Engineer: What surface does the binder cover? The target is a tail assembly chaperone: MIEKTIAVSGKPVKFRSSAAIPRLYRAKFGRDIFKDLAKLEKSYQGKKDEDGGFPIEDLEIFENVAYIMALHADSTVPSSIEEWLDGFEMFSIYQVLPEILALWGENIKTEVTPKKGKREANEK

The starting design is an 85-residue minibinder: GRYRIEYPKGKLDKKLIEIIKKLVKEAKEAEVEIEEKDGIVTLKLIIYKGEDDVYDVIVTFKKEDIEEVKKAALYFQLAKFKVNN

A model of the two together, with the target as the first chain:
Amino acid sequence: MIEKTIAVSGKPVKFRSSAAIPRLYRAKFGRDIFKDLAKLEKSYQGKKDEDGGFPIEDLEIFENVAYIMALHADSTVPSSIEEWLDGFEMFSIYQVLPEILALWGENIKTEVTPKKGKREANEK
Amino acid sequence: GRYRIEYPKGKLDKKLIEIIKKLVKEAKEAEVEIEEKDGIVTLKLIIYKGEDDVYDVIVTFKKEDIEEVKKAALYFQLAKFKVNN
């Protein structure tokens, strides 16, 4: 698991990514985080383009991922995502997207027991 | 050199996406800036293709076009993530 504090609108916000995130996300939103992030990727590639670019659901996907990581890190985060988002300037949460996706990417890489210098393959 | 591309519409449409995707191809680094002043939101994607080869993609919006600003900001940040990671 990985934890990082990131400034959003000049406010330090703690984010935590761990093996618990997929379950917390499903419990909170009733959605699959892997499928939701795949939708976001498809929209970036342009496969879901309509007039005006991204559908509104893609905004919510990022907001939901950021929120669940913030809630995971800090129990004082409001139980309402709307209340949490209202604490930031209108557009500032999107500025941390690269760091949130990086936290997620590191999470899915490191949830198997890390192995440096593989044991059996090199030993024969 | 540094090149400035001012997009004529305050909207993330297919043409803007095509411009960005071509520019980020083989890009080395990207940054995003957002500024609000006097009811105008300016969103800038800075694409570094080489030491002397930098492109600024600039889009302006009326502040009240909130959903369009959010969509463009999200896309620019995705582009930044893809280039830098």
């Amino acid at each position: 698991m990985i934890e990082k504090t990131i400034a959003v609108s000049g406010k330090p916000v703690k984010f935590r990514s761990s093996a618990a995130i997929p379950r917390l996300y499903r419990a909170k939103f009733g959605r699959d985080i892997f499928k939701d992030l795949a939708k976001l990727e498809k929209s970036y590639q342009g496969k879901k383009d309509e007039d005006g670019g991204f559908p509104i659901e893609d905004l919510e996907i990022f907001e939901n991922v950021a929120y669940i990581m913030a809630l995971h890190a800090d129990s004082t985060v409001p139980s309402s995502i709307e209340e949490w988002l209202d604490g930031f300037e209108m557009f500032s949460i999107y500025q941390v997207l690269p760091e949130i996706l990086a936290l997620w990417g590191e999470n899915i890489k490191t949830e198997v027991t890390p192995k440096k210098g593989k044991r059996e393959a090199n030993e024969k | 050199g540094r090149y400035r591309i001012e997009y004529p519409k305050g909207k993330l449409d297919k043409k803007l996406i095509e411009i960005i995707k071509k520019l980020v191809k083989e890009a080395k680094e990207a940054e995003v800036e957002i500024e609000e002043k006097d009811g105008i939101v300016t969103l800038k994607l800075i694409i570094y293709k080489g030491e002397d080869d930098v492109y600024d993609v600039i889009v302006t919006f009326k502040k009240e076009d909130i959903e369009e600003v959010k969509k463009a900001a999200l896309y620019f940040q995705l582009a930044k993530f893809k280039v830098n990671n």

Analyst: A largely hydrophobic patch of helices and loops, including the target's Y44, F54, L59, F91, Y94 and L97. The binder meets it mainly with helix 2. Every structure and binding effect here is inferred by computation, not observed.

Engineer: In binder helix 2, Y75 touches target Y44 and F54, A79 touches Y44, and F81 touches P98, L101 and A102. Is binding better after Y75→P/A79→G/F81→K, or not?

Analyst: Not. It's predicted to be far worse, with no reliable pose. Proline and glycine probably destabilize the helix, while lysine suits a nonpolar patch poorly.

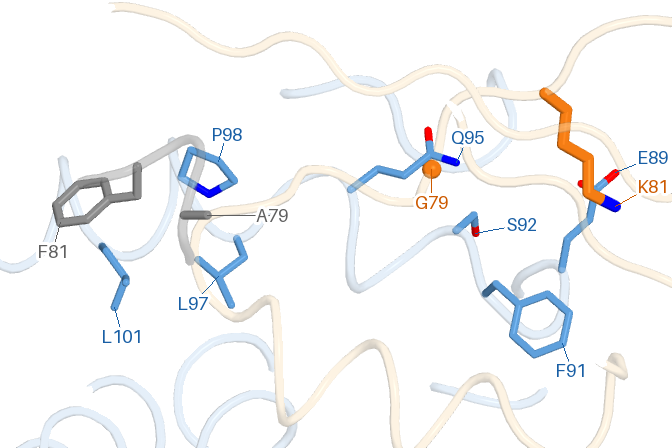
F81→K and A79→G overlaid on the earlier pose near target L97, P98 and L101, with old side chains gray, new ones orange and target residues blue. Each close-up shows one of several predicted models, with close polar atoms joined by dashes; the text counts only contacts that most of the models share.

Engineer: The binder's loop residue K63 grazes F91, K70 lies against L59, M90, F91 and Y94, and K71 contacts L59 and hydrogen-bonds to F54's backbone. Is binding enhanced by K63→R/K70→E/K71→E?

Analyst: No, greatly diminished in the prediction, and placement is uncertain. Glutamates may poorly replace the lysines' long nonpolar stems, especially near the target's acidic D58.

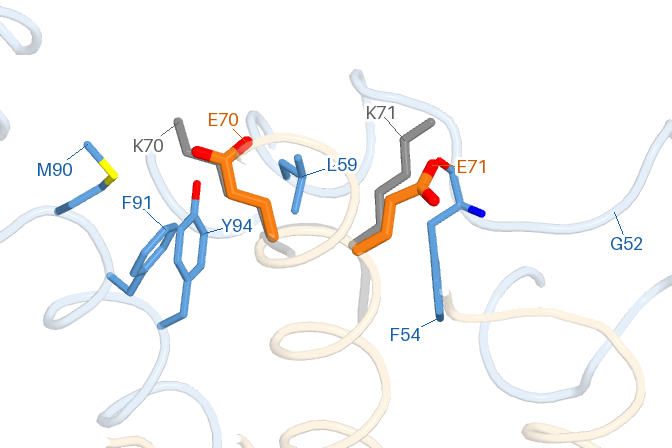
K70→E and K71→E beside target F54, L59 and Y94.

Engineer: Binder K14, in helix 1, touches D49, and Q77, in helix 2, touches Y94, Q95, L97 and P98. Would K14→N/K71→R/Q77→T likely compromise the hold?

Analyst: Yes, the modelled hold weakens. N14 shifts to target K48 and R71 keeps the lysine's contacts, but T77 reaches only L97 and P98. That shorter reach may outweigh gains elsewhere, including a salt bridge from binder K70 to target E63.

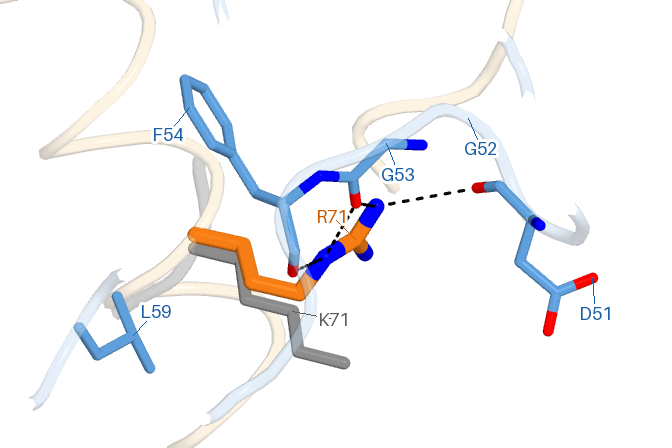
K71→R beside target G53, F54 and L59.

Engineer: The binder's loop residue L12 makes a backbone hydrogen bond with G53, and A73, in helix 2, brushes Y94. Is L12→E/A73→L/Y75→Q bad news for binding?

Analyst: Yes, very bad news computationally, with no dependable pose. Losing the ring against target Y44 and F54 is a plausible cause, though the mutations aren't separated.

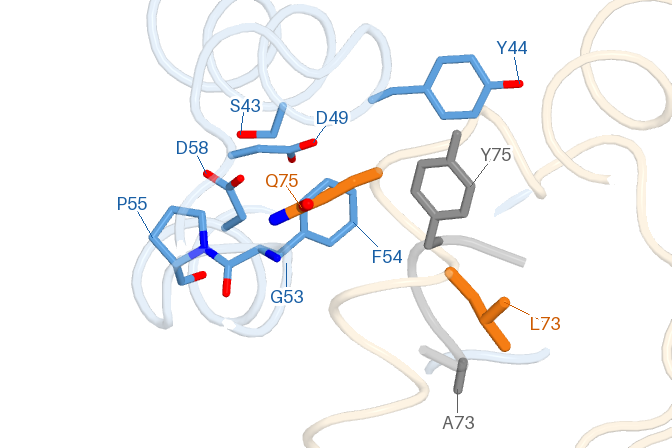
Y75→Q and A73→L overlaid on the earlier pose near target Y44 and F54.

Engineer: In binder helix 2, E67 touches I56, and K82 touches Y44 and forms a salt bridge with E41. Explain what E67→W/K71→Y/K82→V does.

Analyst: It severely impairs predicted binding, leaving the complex unresolved. Valine cannot make that salt bridge, and two added rings may crowd the interface.

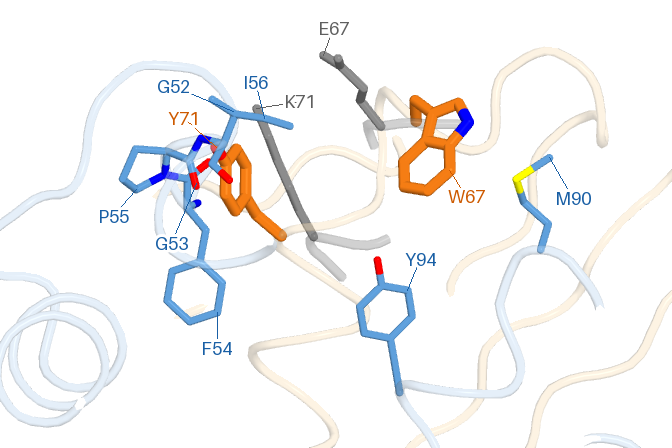
K71→Y and E67→W overlaid on the earlier pose near target F54 and I56.

Engineer: Binder E68 has no steady contact, while L74 nestles among F54, D58, L59, F62 and L97. Does E68→R/A73→E/L74→A damage the interface?

Analyst: Yes, predicted binding suffers badly, and no clear pose emerges. Alanine probably leaves that pocket empty, while glutamate brings charge beside target Y94.

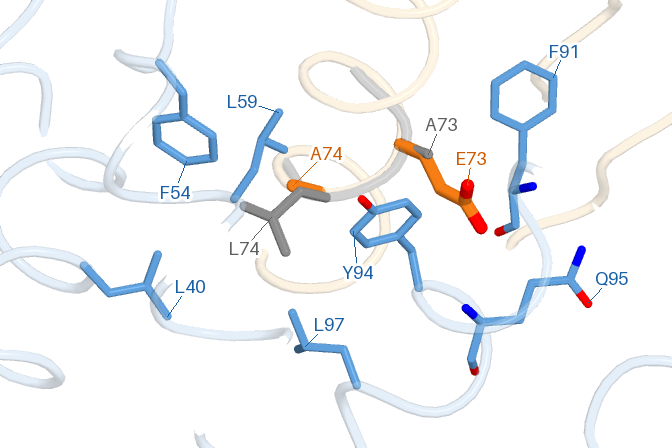
L74→A and A73→E overlaid on the earlier pose near target F54, L59 and Y94.

Engineer: Binder I34, in strand 2, rests on F91. Is binding better after I34→V/Q77→F/F81→L, or not?

Analyst: Not. It's computed to be far worse, without a trustworthy pose. A rigid ring may not fit the glutamine's space, and leucine may cover less of the phenylalanine's patch.

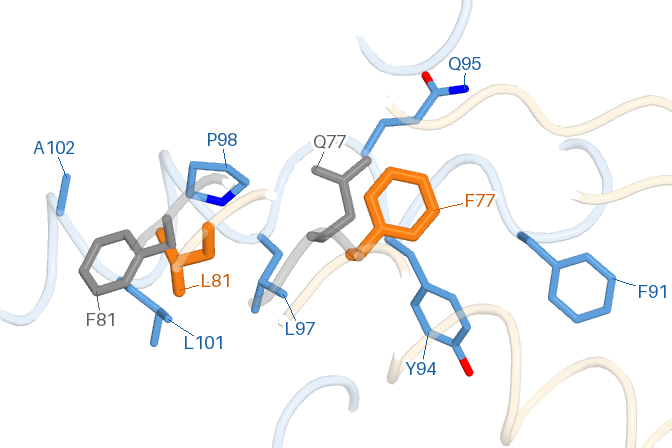
Q77→F and F81→L beside target Y94, P98 and L101.

Engineer: Is binding enhanced by Y75→D/Q77→F/F81→L, which also replaces the ring against target Y44 and F54?

Analyst: No, expected binding drops sharply, again with uncertain placement. The repeated pair looks suspect, but aspartate against aromatic rings could be costly by itself.

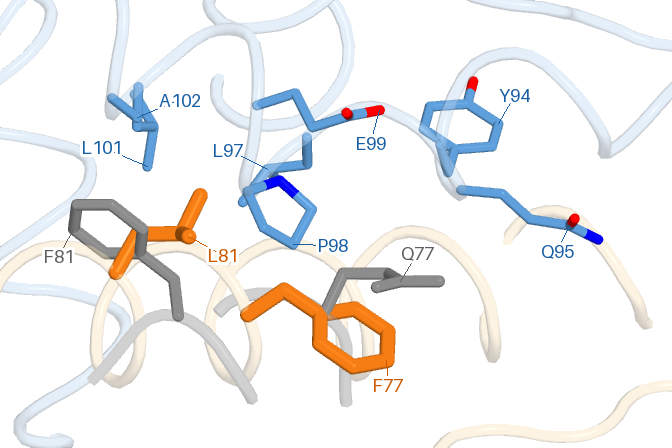
Q77→F and F81→L overlaid on the earlier pose near target Q95, P98 and L101.

Engineer: Binder K21, in helix 1, hydrogen-bonds to Q45's backbone. Would K21→P/K70→Q/A79→V likely compromise the hold?

Analyst: Yes, severely; the prediction finds no convincing arrangement. Proline removes that hydrogen-bond donor and may bend helix 1, while valine could crowd target Y44.

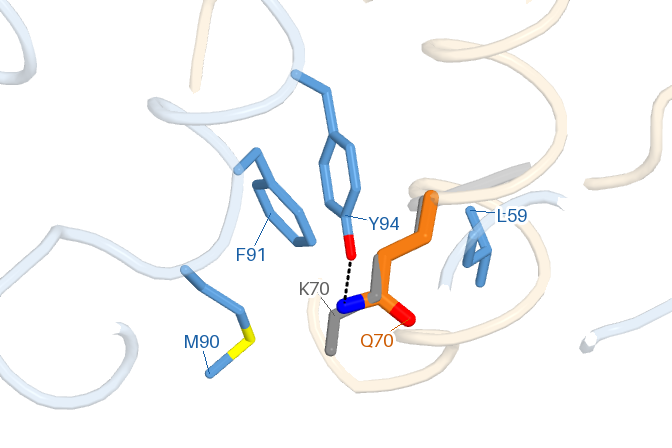
K70→Q beside target L59, M90, F91 and Y94.

Engineer: Binder L78, in helix 2, packs against L40, Y44, F54 and L97. Is A73→L/L74→M/L78→M bad news?

Analyst: Yes, the predicted loss is large and the pose unreliable. Methionine is hydrophobic too, so these pockets may need leucine's branched shape.

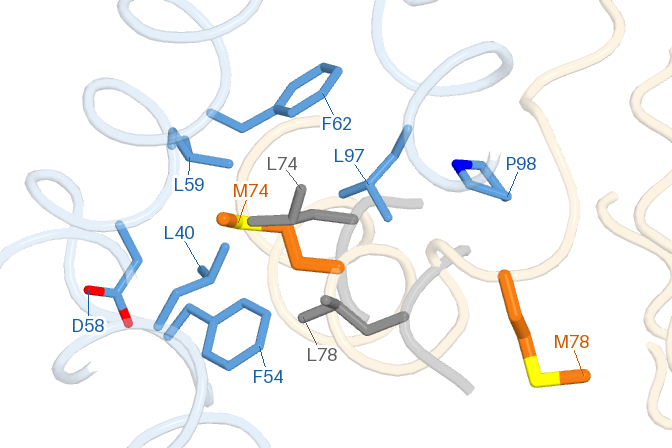
L74→M and L78→M overlaid on the earlier pose near target L40, F54 and L97.

Engineer: Explain what L12→V/K21→R/L74→I does to the binder, at positions touching G53, Q45 and the F54 pocket.

Analyst: It greatly impairs modelled binding, with no settled pose. The swaps are conservative, but isoleucine branches nearer the backbone and may misfit the pocket.

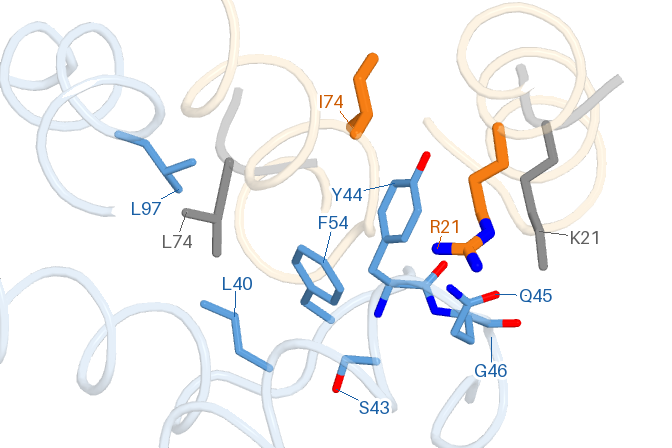
L74→I and K21→R overlaid on the earlier pose near target Q45, F54 and L97.

Engineer: Binder I66, early in helix 2, touches M90 and F91. Does I66→L/K70→D/F81→W damage the interface?

Analyst: Yes, binding likely suffers heavily, and placement is doubtful. Aspartate puts a short, charged side chain against nonpolar surface, and tryptophan may be oversized.

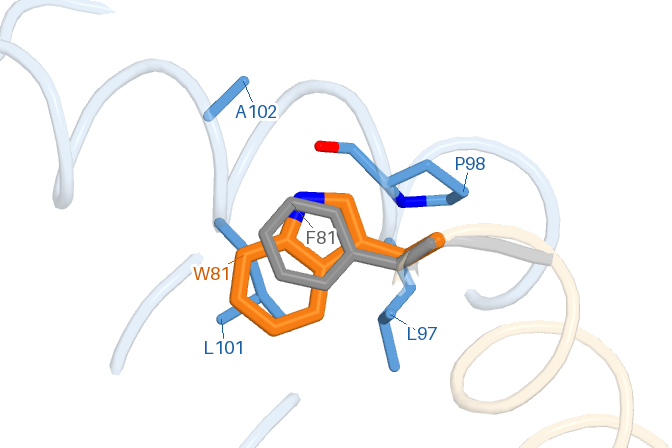
F81→W overlaid on the earlier pose near target P98, L101 and A102.

Engineer: Binder V59 and K62, in strand 4, lack steady contacts, and A73 only skims Y94. Is binding better after V59→A/K62→S/A73→L, or not?

Analyst: Better, yes, by a large predicted margin. This variant replaces the starting design as the current lead. L73 packs against target F91 and Y94, binder Q77 gains a hydrogen bond to Q95's backbone, and A59 and S62 stay out of contact. Leucine plausibly fills a gap, but it also appeared in two much weaker variants, so its partners matter and it can't take sole credit.

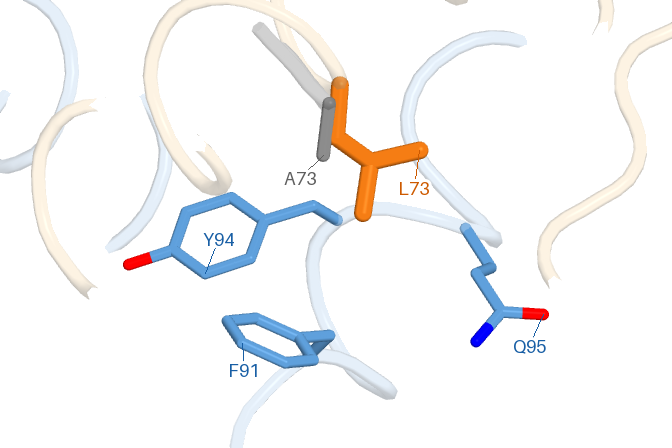
A73→L beside target F91, Y94 and Q95.

Engineer: In the current lead, Y75 also hydrogen-bonds to target Y44's backbone. Is binding enhanced by K21→R/L74→M/Y75→F?

Analyst: No, greatly diminished in the model, with no credible pose. K21→R and L74→M each featured in an earlier loss, so the missing hydroxyl needn't be responsible.

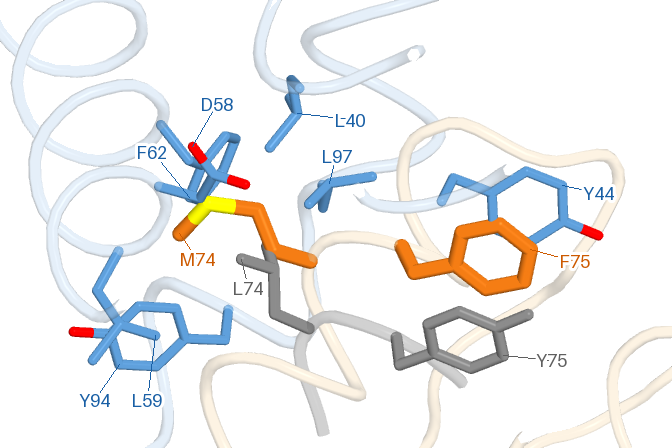
Y75→F and L74→M overlaid on the earlier pose near target Y44, L59 and F62.

Engineer: The binder's loop residue K11 has no steady contact, E36 in strand 2 grazes F91, and K70 retains its four neighbors. Would K11→Y/E36→A/K70→Y likely compromise the hold?

Analyst: Yes, the predicted hold loosens. Y11 and A36 make no steady contact, and Y70 keeps the lysine's partners. Despite some new contacts, binder L74 loses F62, I34 loses Q95, and Q77 loses its hydrogen bond. The ring may nudge the helix out of place.

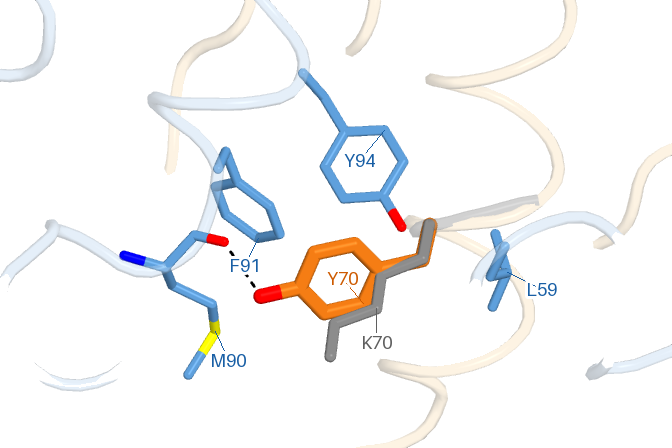
K70→Y beside target L59, M90, F91 and Y94.

Engineer: The binder's loop residue A27 lacks steady contacts, L73 covers F91 and Y94, and Q77 bonds to Q95. Is A27→Y/L73→H/Q77→E bad news?

Analyst: Yes, very bad news for predicted binding, with the pose undetermined. Histidine adds polarity to a nonpolar contact, and glutamate cannot donate a hydrogen bond to a backbone carbonyl.

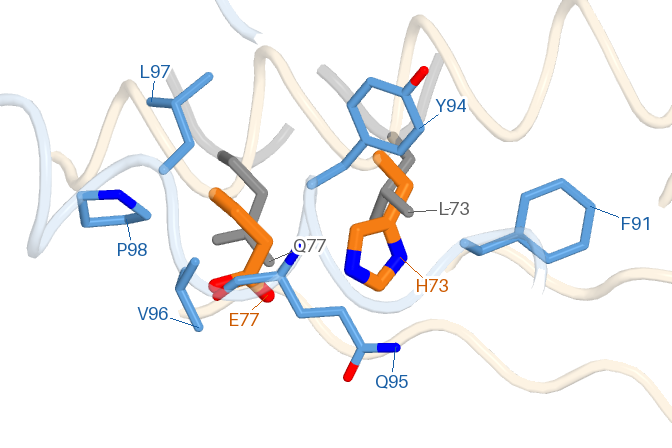
Q77→E and L73→H overlaid on the earlier pose near target F91, Y94 and Q95.

Engineer: Binder K14 now forms a salt bridge with D49. Explain what K14→I/L73→R/F81→L does.

Analyst: It strongly impairs computed binding and leaves no firm pose. Isoleucine forfeits the salt bridge, while the other mutations probably degrade two hydrophobic contacts.

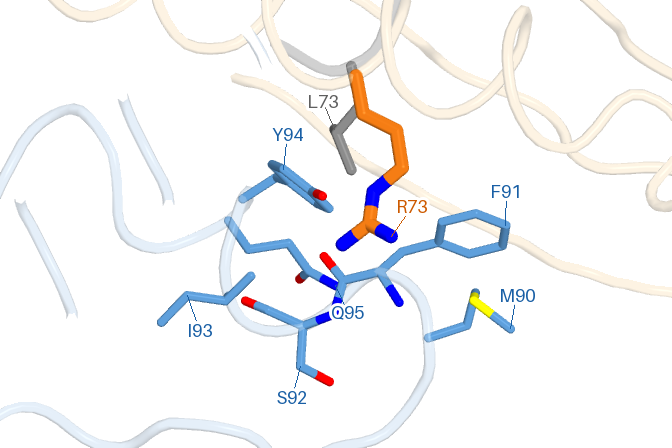
L73→R overlaid on the earlier pose near target F91, Y94 and Q95.

Engineer: Binder V41, in strand 3, brushes F91, I66 touches M90 and F91, and Y75 packs on and bonds to Y44. Does V41→A/I66→P/Y75→F damage the interface?

Analyst: No, it likely benefits binding, and becomes the current lead. A41 loses contact, P66 keeps M90 and F91, and F75 keeps Y44 and F54 without the hydrogen bond. Binder K21 now bonds to Y44's backbone and E36 packs against F91, though L12 loses F54 and K70 loses M90. Proline is often tolerated near a helix's start, but the contacts don't single out a cause.

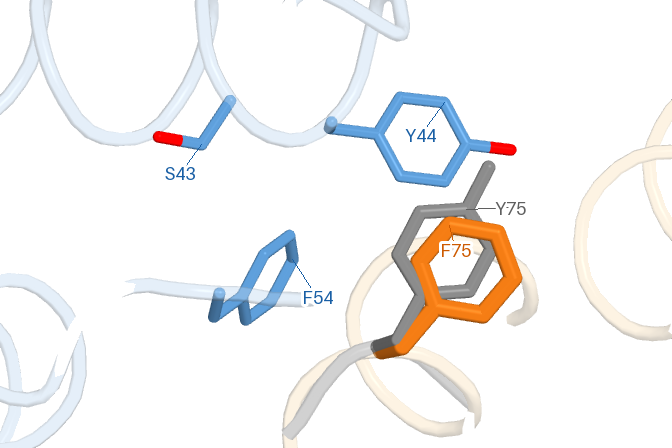
Y75→F beside target S43, Y44 and F54.

Engineer: Which design is best overall?

Analyst: That one, carrying V41→A/V59→A/K62→S/I66→P/A73→L/Y75→F. Its predicted binding is far better than the start's, with a confidently modelled interface: GRYRIEYPKGKLDKKLIEIIKKLVKEAKEAEVEIEEKDGIATLKLIIYKGEDDVYDVIATFSKEDPEEVKKALLFFQLAKFKVNN

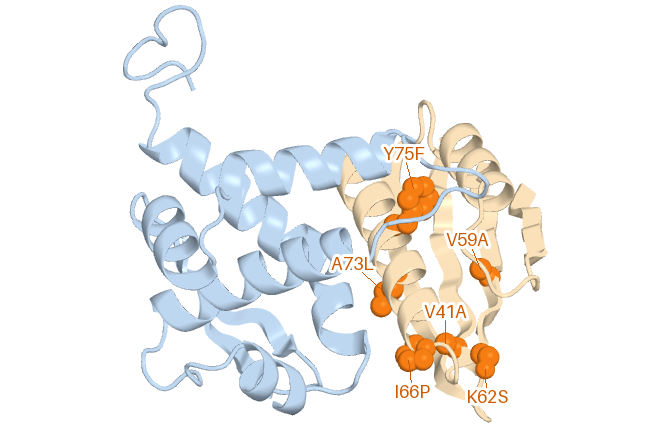
The final complex, with the target pale blue, the binder pale orange and changed side chains as orange spheres.

Engineer: What does this target want from a binder?

Analyst: The predictions favor an intact helix with well-fitted hydrophobic side chains. On the binder, that means leucines at 74 and 78 around target F54 and L97, leucine at 73 against F91 and Y94, an aromatic ring at 75 against Y44, and phenylalanine at 81 over P98, L101 and A102. Long polar residues border these: binder K21, K71 and Q77 bond to the target's backbone, K70 lies along its nonpolar surface, and K82 pairs with its E41.

The predictions disfavor proline or glycine in mid-helix, acids at 70, 71, 73, 75 or 77, and even conservative replacements of L74. Since mutations always come in threes, each single-position preference remains an inference.